Scientist: The target is the head-to-tail stopper: MLPSFMAQPQTRKRYPLVSDHGSEVRDWAADPDEATFYGSVQPGTGTEDVVNRNGREIVKTVWAQPDSDVHDDDVVALPEGDFLVNGEPERWDTGVLDHMVIHLSRWEG

The starting minibinder is: SLKEELEKKVDDIEEQVDKQDVEKLYDAAEAFLKFMEDNDVIDLDLIKKVYDLAKKMKKNLKDLSRRAMDNIDFMIFFFGELIKEIENQ

The two are predicted to dock like this:
């Protein structure tokens, strides 16, 4: 029954953590680990001003398979460029409507 | 009948739209879809009614939290795509 719209391959980049003054931070200059996940990138690009609780603008939403290995501070590589995952993706995996919600913000990487 | 049971599930969905309870609406939509899956039944007219109810919910949505908006947007998307797939069979 599930629609095939969430079977599209997408690329997730995960940059390594390094220590910076006693805290772990992402090393954006390093080579990232890349992995494939499956999901549909929603239209609604560019100019929409949606602000989350972190003050960053959310410019895209991805409806992904609920078991996707995507987390906060990962990067999603799209044809129009790289986008930062904004907030820990919410997973809904209780039945037929299973999905993961990934919010993307612009990234200056 | 299977039709009558599906109609009861749609009535439950409509109740949650009237109550503006997005999480219970999601659960009711899940039960509707689960029933069709378990019984190998598809009722396109009732699926379209649920789609319209989801759009009605969004139009009147008072809870503007990101969670509520994400839930209703996904439901509209899911049911819209489901209708397209059924109509293309």
């Amino acid at each position: 029954m599930l629609p095939s719209f969430m079977a599209q391959p997408q690329t997730r980049k995960r940059y390594p953590l390094v220590s910076d003054h006693g805290s772990e931070v992402r090393d954006w200059a390093a080579d990232p680990d890349e992995a494939t996940f499956y999901g549909s990138v929603q239209p609604g690009t560019g100019t929409e001003d949606v602000v989350n609780r972190n003050g960053r603008e959310i410019v895209k939403t991805v409806w992904a398979q609920p078991d996707s290995d995507v987390h906060d501070d990962d990067v999603v590589a799209l044809p129009e460029g790289d986008f930062l995952v904004n907030g820990e993706p919410e997973r809904w995996d209780t039945g037929v409507l299973d999905h993961m919600v990934i919010h993307l913000s612009r990234w200056e990487g | 009948s299977l039709k009558e049971e599906l109609e009861k599930k749609v009535d439950d969905i409509e109740e949650q739209v009237d109550k503006q309870d997005v999480e219970k609406l999601y659960d009711a939509a899940e039960a509707f879809l689960k029933f069709m899956e378990d019984n190998d039944v598809i009722d396109l007219d009732l699926i379209k009614k649920v789609y319209d109810l989801a759009k009605k919910m969004k139009k009147n949505l008072k809870d503007l939290s990101r969670r509520a908006m994400d839930n209703i947007d996904f439901m509209i998307f899911f049911f819209g795509e489901l209708i397209k797939e059924i109509e293309n069979q």

Colleague: All structures and binding outcomes here are predictions from a modelled interface, not measurements.

Scientist: What happens to binding in the binder's E37M and F78D mutant?

Colleague: It likely falls sharply, so the starting design remains our reference. F78, on binder helix 4, rests against target P3, F5 and L97, while E37 on helix 2 only grazes target M1 and V96. The mutant has no reliable pose. A charge in that oily patch is the plausible culprit, though the mutations aren't separated.

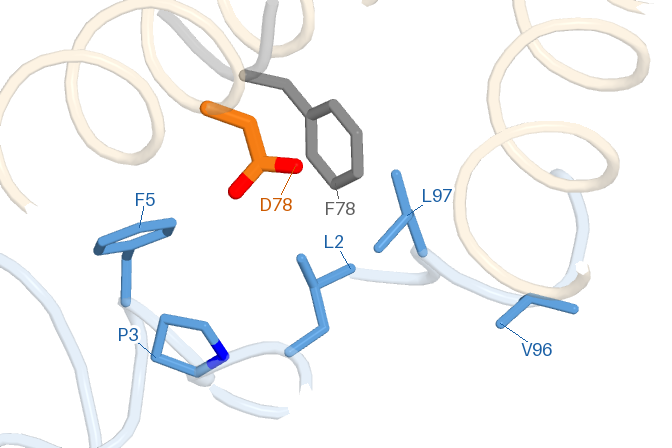
F78D near target P3, F5 and L97, with the old side chain gray, the new one orange and target residues blue. Dashes in these pictures mark polar contacts in a single prediction; a bond that most other predictions lack is treated as absent in the text.

Scientist: Would F74D hurt how this binder sticks to the target?

Colleague: Yes, it's predicted to hurt badly. F74 on helix 4 nestles among target M6, W63, L97 and H99, and with aspartate the binder can't be placed confidently. That largely nonpolar surface probably can't repay the cost of stripping water from a carboxylate.

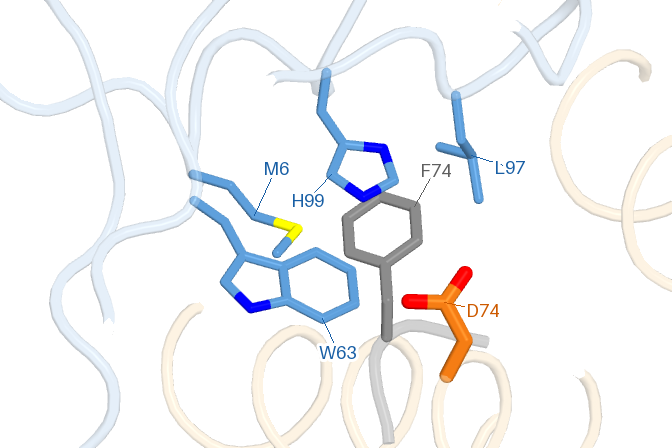
F74D among target M6, W63, L97 and H99.

Scientist: Does D73S leave affinity intact?

Colleague: Predicted affinity actually increases, making this the reference. Both side chains touch target W63 from helix 4, but a small, neutral serine may suit the ring better. Binder L82 gains target F5, while binder F78 and E85 lose target P3, and E85 loses its hydrogen bond to the target's S4 backbone.

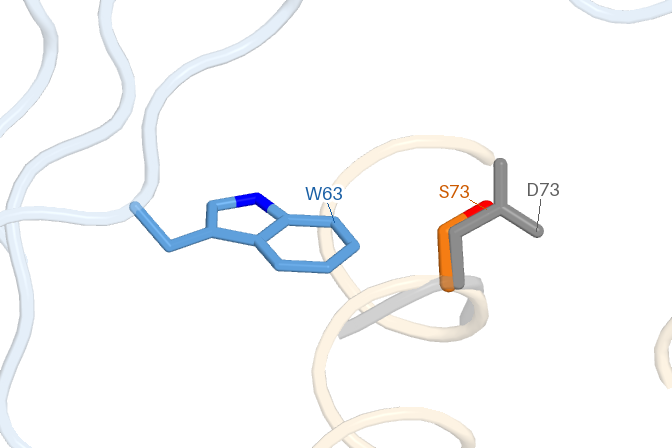
D73S beside target W63.

Scientist: What happens with E30D and E85A?

Colleague: Binding likely stays put, and neither is kept. On helix 2, the shorter D30 retains hydrogen bonds to the target backbone at V96 and L97, but not those to T94 and G95. On helix 4, A85 only brushes target F5, where E85 rested, suggesting that contact matters little.

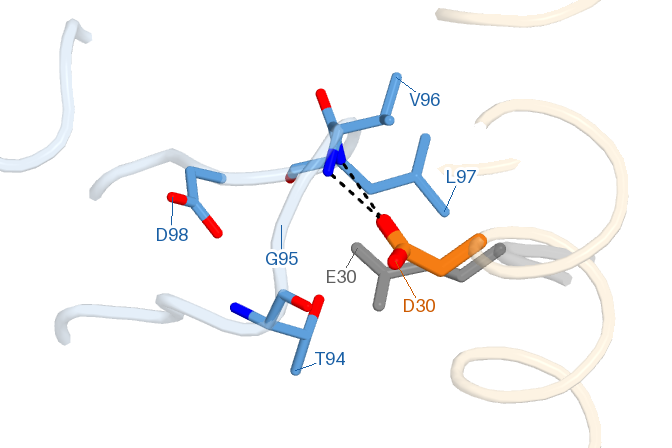
E30D beside target T94, G95, V96, L97 and D98.

Scientist: Would E37G with I42L hurt binding?

Colleague: Yes, it's expected to, so the reference stands. G37 loses glutamate's faint contacts, and loop position 42 makes no lasting contact either way. Binder R67 loses its salt bridge to target E90, and binder L82 leaves target F5. Glycine may loosen helix 2, but the contacts don't establish a cause.

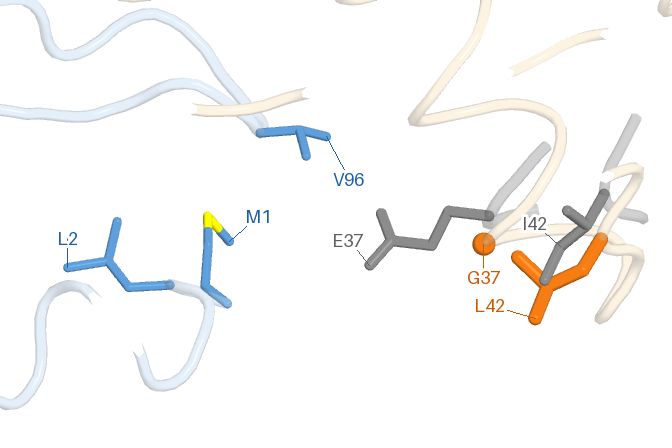
E37G and I42L, with target M1, L2 and V96.

Scientist: Do D70S and F78N leave affinity intact?

Colleague: No, predicted affinity drops steeply, and no dependable pose emerges. In the reference, D70 on helix 4 hydrogen-bonds to target H103, and F78 covers target F5 and L97. Serine may not reach the histidine, and asparagine is a poor substitute for a hydrophobic ring. Either could be responsible.

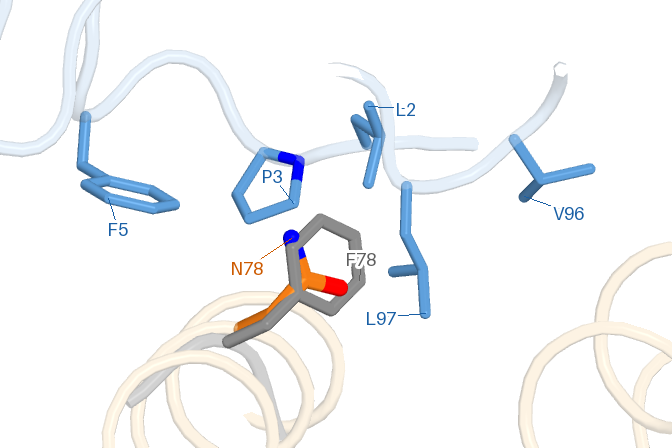
F78N near target P3, F5 and L97.

Scientist: What happens to binding with R67K and F77M?

Colleague: It likely goes down, so both helix 4 mutations are dropped. K67 still touches target W92 but lacks arginine's salt bridge to target E90. M77 keeps target F5 and W63 and adds Q42. Although contacts also appear elsewhere, they may not make up for the lost bridge or aromatic ring.

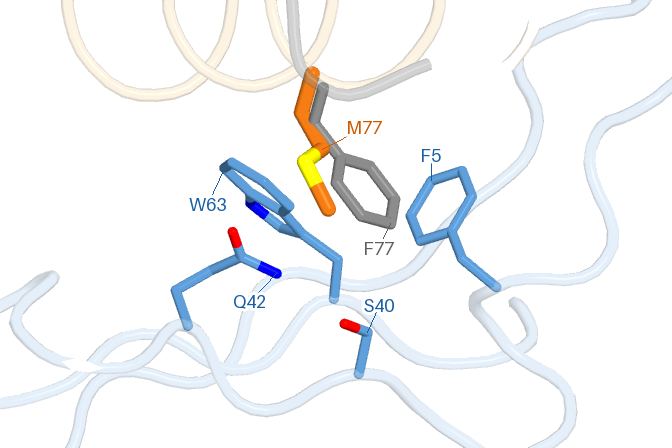
F77M with target F5, S40, Q42 and W63.

Scientist: Would Y26F with E37L hurt the binder's grip?

Colleague: No, it's predicted to help, and this becomes the reference. On helix 2, F26 gives up tyrosine's hydrogen bond to the target's L97 backbone, but stays against L97 and H99 and adds T94. L37 settles onto target V96, which glutamate only skimmed. Better hydrophobic contact is a reasonable explanation, with neither mutation singled out.

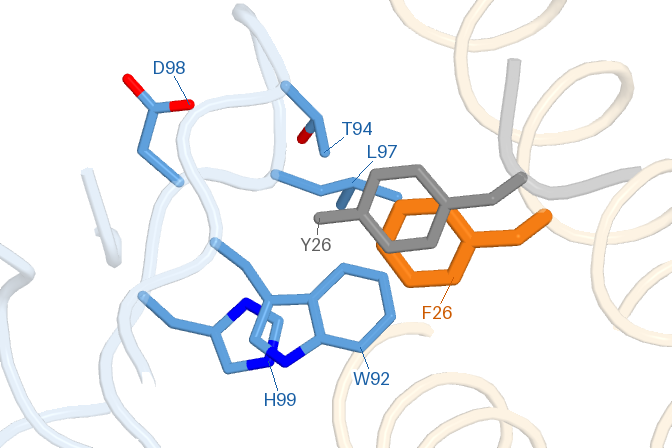
Y26F near target T94, L97 and H99.

Scientist: Does affinity survive R67F with E85I?

Colleague: No, computed affinity falls a long way. F67 stays against target W92 but cannot form the salt bridge to E90. I85 keeps target F5 and adds P3, while binder E30 loses its bond to the target's G95 backbone. Extra hydrophobic contact apparently isn't enough, and we keep neither.

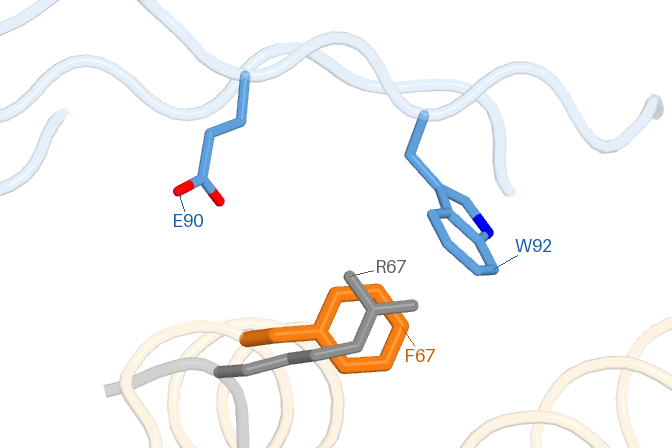
R67F beside target E90 and W92.

Scientist: What happens in the S73N mutant?

Colleague: Binding likely weakens greatly, so serine stays. Asparagine still touches target W63, but the pose shifts: binder F74 loses target L2, and binder F77 trades target M6 for F5. Since aspartate also trails serine, this spot probably favors a small side chain, and neutrality alone won't do.

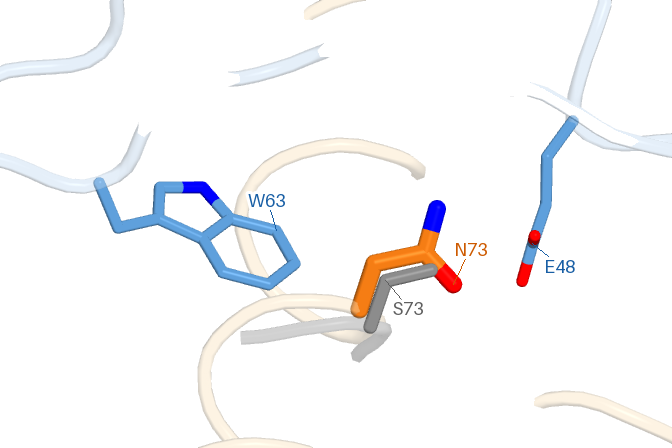
S73N with target E48 and W63.

Scientist: Would K34Y with F74T hurt binding?

Colleague: Yes, the predicted loss is severe, with no trustworthy pose. In the reference, K34 on helix 2 leans on target V96, and F74 contacts target L2, W63, L97 and H99. Threonine probably leaves that space underfilled, consistent with F74D, though K34Y may contribute.

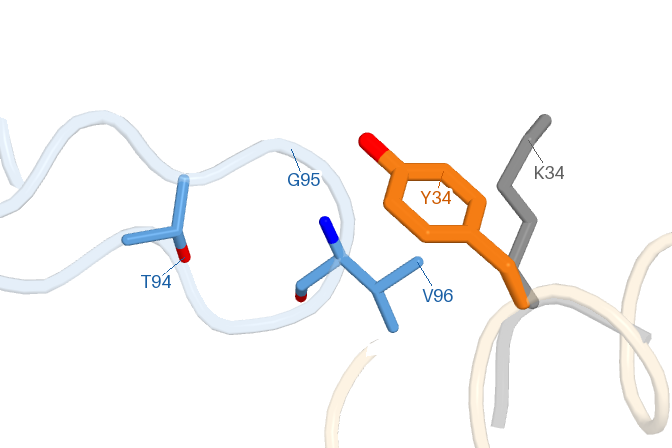
K34Y laid onto the reference's pose, near target T94, G95 and V96.

Scientist: Do R66G and D70K leave affinity intact?

Colleague: No, modelled affinity plunges, and the binder's placement becomes uncertain. Both original helix 4 residues engage target H103, R66 by packing and D70 by a hydrogen bond. Glycine removes a side chain and may weaken the helix, while lysine cannot accept a hydrogen bond, so either might undo that attachment.

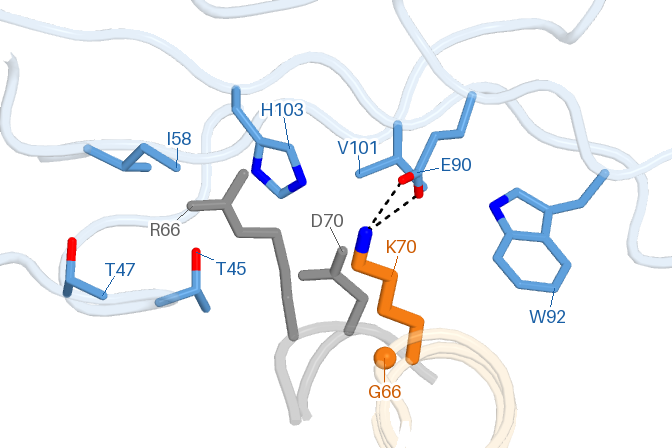
D70K and R66G near target E90, W92, V101 and H103.

Scientist: What happens to binding with E30D and N71L?

Colleague: It likely goes up, giving a new reference. D30 keeps hydrogen bonds to target T94 and the V96 and L97 backbone, loses the one to G95, and adds packing against L97. On helix 4, L71 lies against target W92, as asparagine did. Leucine may suit that ring better, and E30D brought no gain alongside E85A, but neither mutation is isolated.

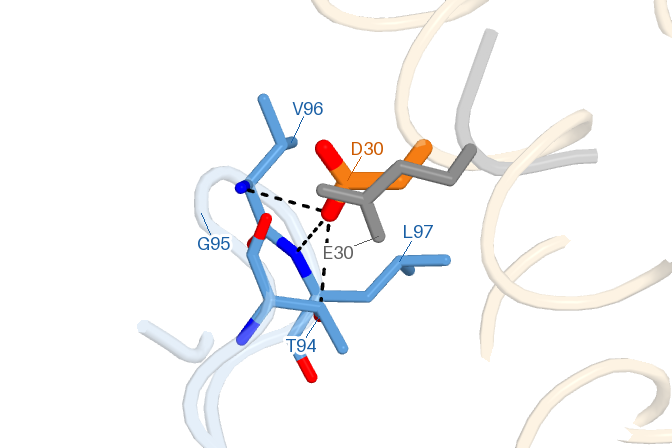
E30D beside target T94, G95, V96 and L97.

Scientist: Would D30Q with F77W hurt how it sticks?

Colleague: Yes, it's predicted to, and the reference stays. Q30 still hydrogen-bonds to the target's T94 to L97 loop, but no longer packs against T94 or V96. W77 keeps target M6, S40, Q42 and W63 and adds F5. A carboxylate may hold that loop better, or tryptophan may crowd its neighbors; the contacts don't decide.

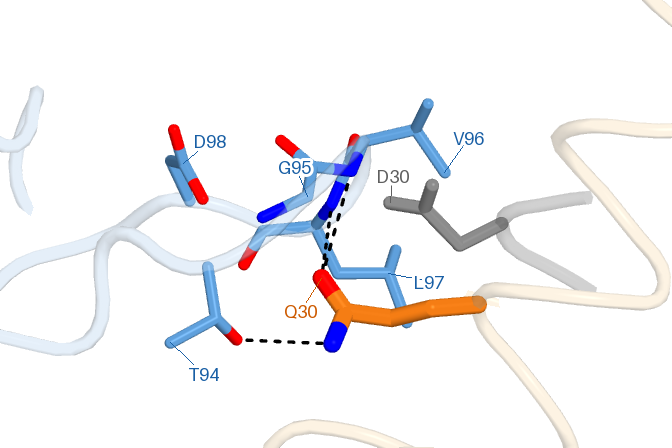
D30Q beside target T94, G95, V96, L97 and D98.

Scientist: Do E4K and D11A leave affinity intact?

Colleague: Yes, predicted affinity is about the same, and neither is carried forward. Both sit on binder helix 1, with no persistent target contact before or after.

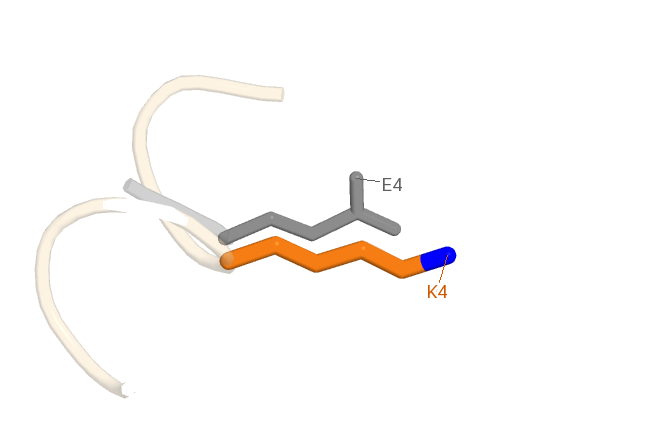
E4K, with no target residue close enough to draw.

Scientist: What happens with R67F alone?

Colleague: Binding likely drops sharply, so arginine stays. In this reference R67 lies against target W92 without the E90 salt bridge, so losing that bridge can't be the whole explanation. F67 touches both target residues, and a nonpolar ring may be a poor neighbor for acidic E90.

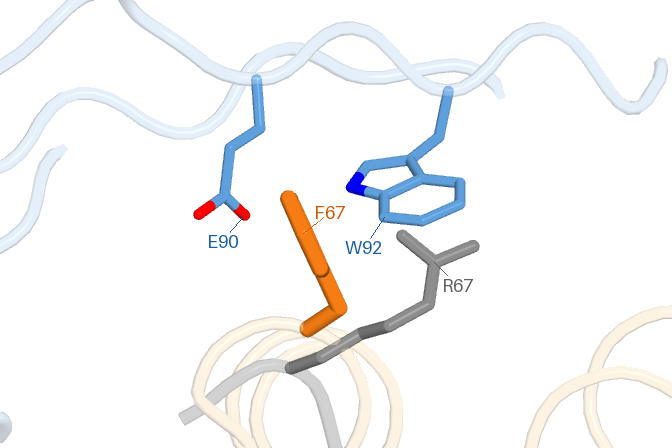
R67F with target E90 and W92.

Scientist: Which design is best overall?

Colleague: The one carrying Y26F, E30D, E37L, N71L and D73S. It has a confidently modelled interface and is predicted to bind far better than the start: SLKEELEKKVDDIEEQVDKQDVEKLFDAADAFLKFMLDNDVIDLDLIKKVYDLAKKMKKNLKDLSRRAMDLISFMIFFFGELIKEIENQ

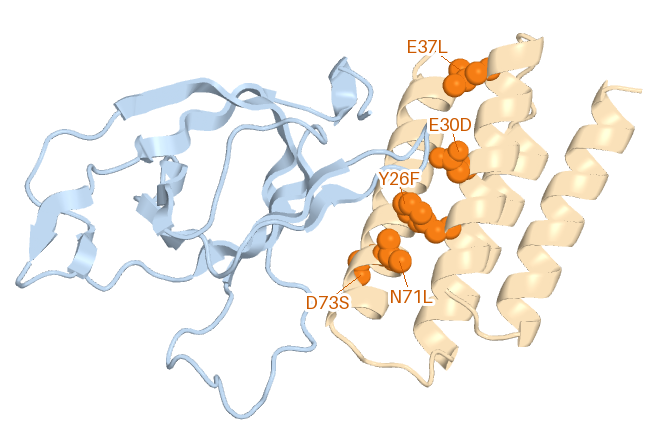
The final complex, with the target pale blue, the binder pale orange and side chains that differ from the start as orange spheres.

Scientist: So what does this target want from a binder?

Colleague: The predictions favor an aromatic core on helix 4: F74 against target W63, L97 and H99, F77 against target M6 and W63, and F78 against target P3, M6 and L97. Around it they favor a small S73 beside target W63, R67 and L71 on target W92, and R66 and D70 at target H103, with R66 also forming a salt bridge to target D49.

On helix 2, they favor an acidic residue at 30 that hydrogen-bonds to the target's T94 to L97 loop, flanked by hydrophobic F26, L33 and L37. They argue most directly against aspartate at binder position 74, asparagine at 73 and phenylalanine at 67. Paired mutations also caution against polar residues at 78, replacing D70 or F77, and glycine in the contacting helices.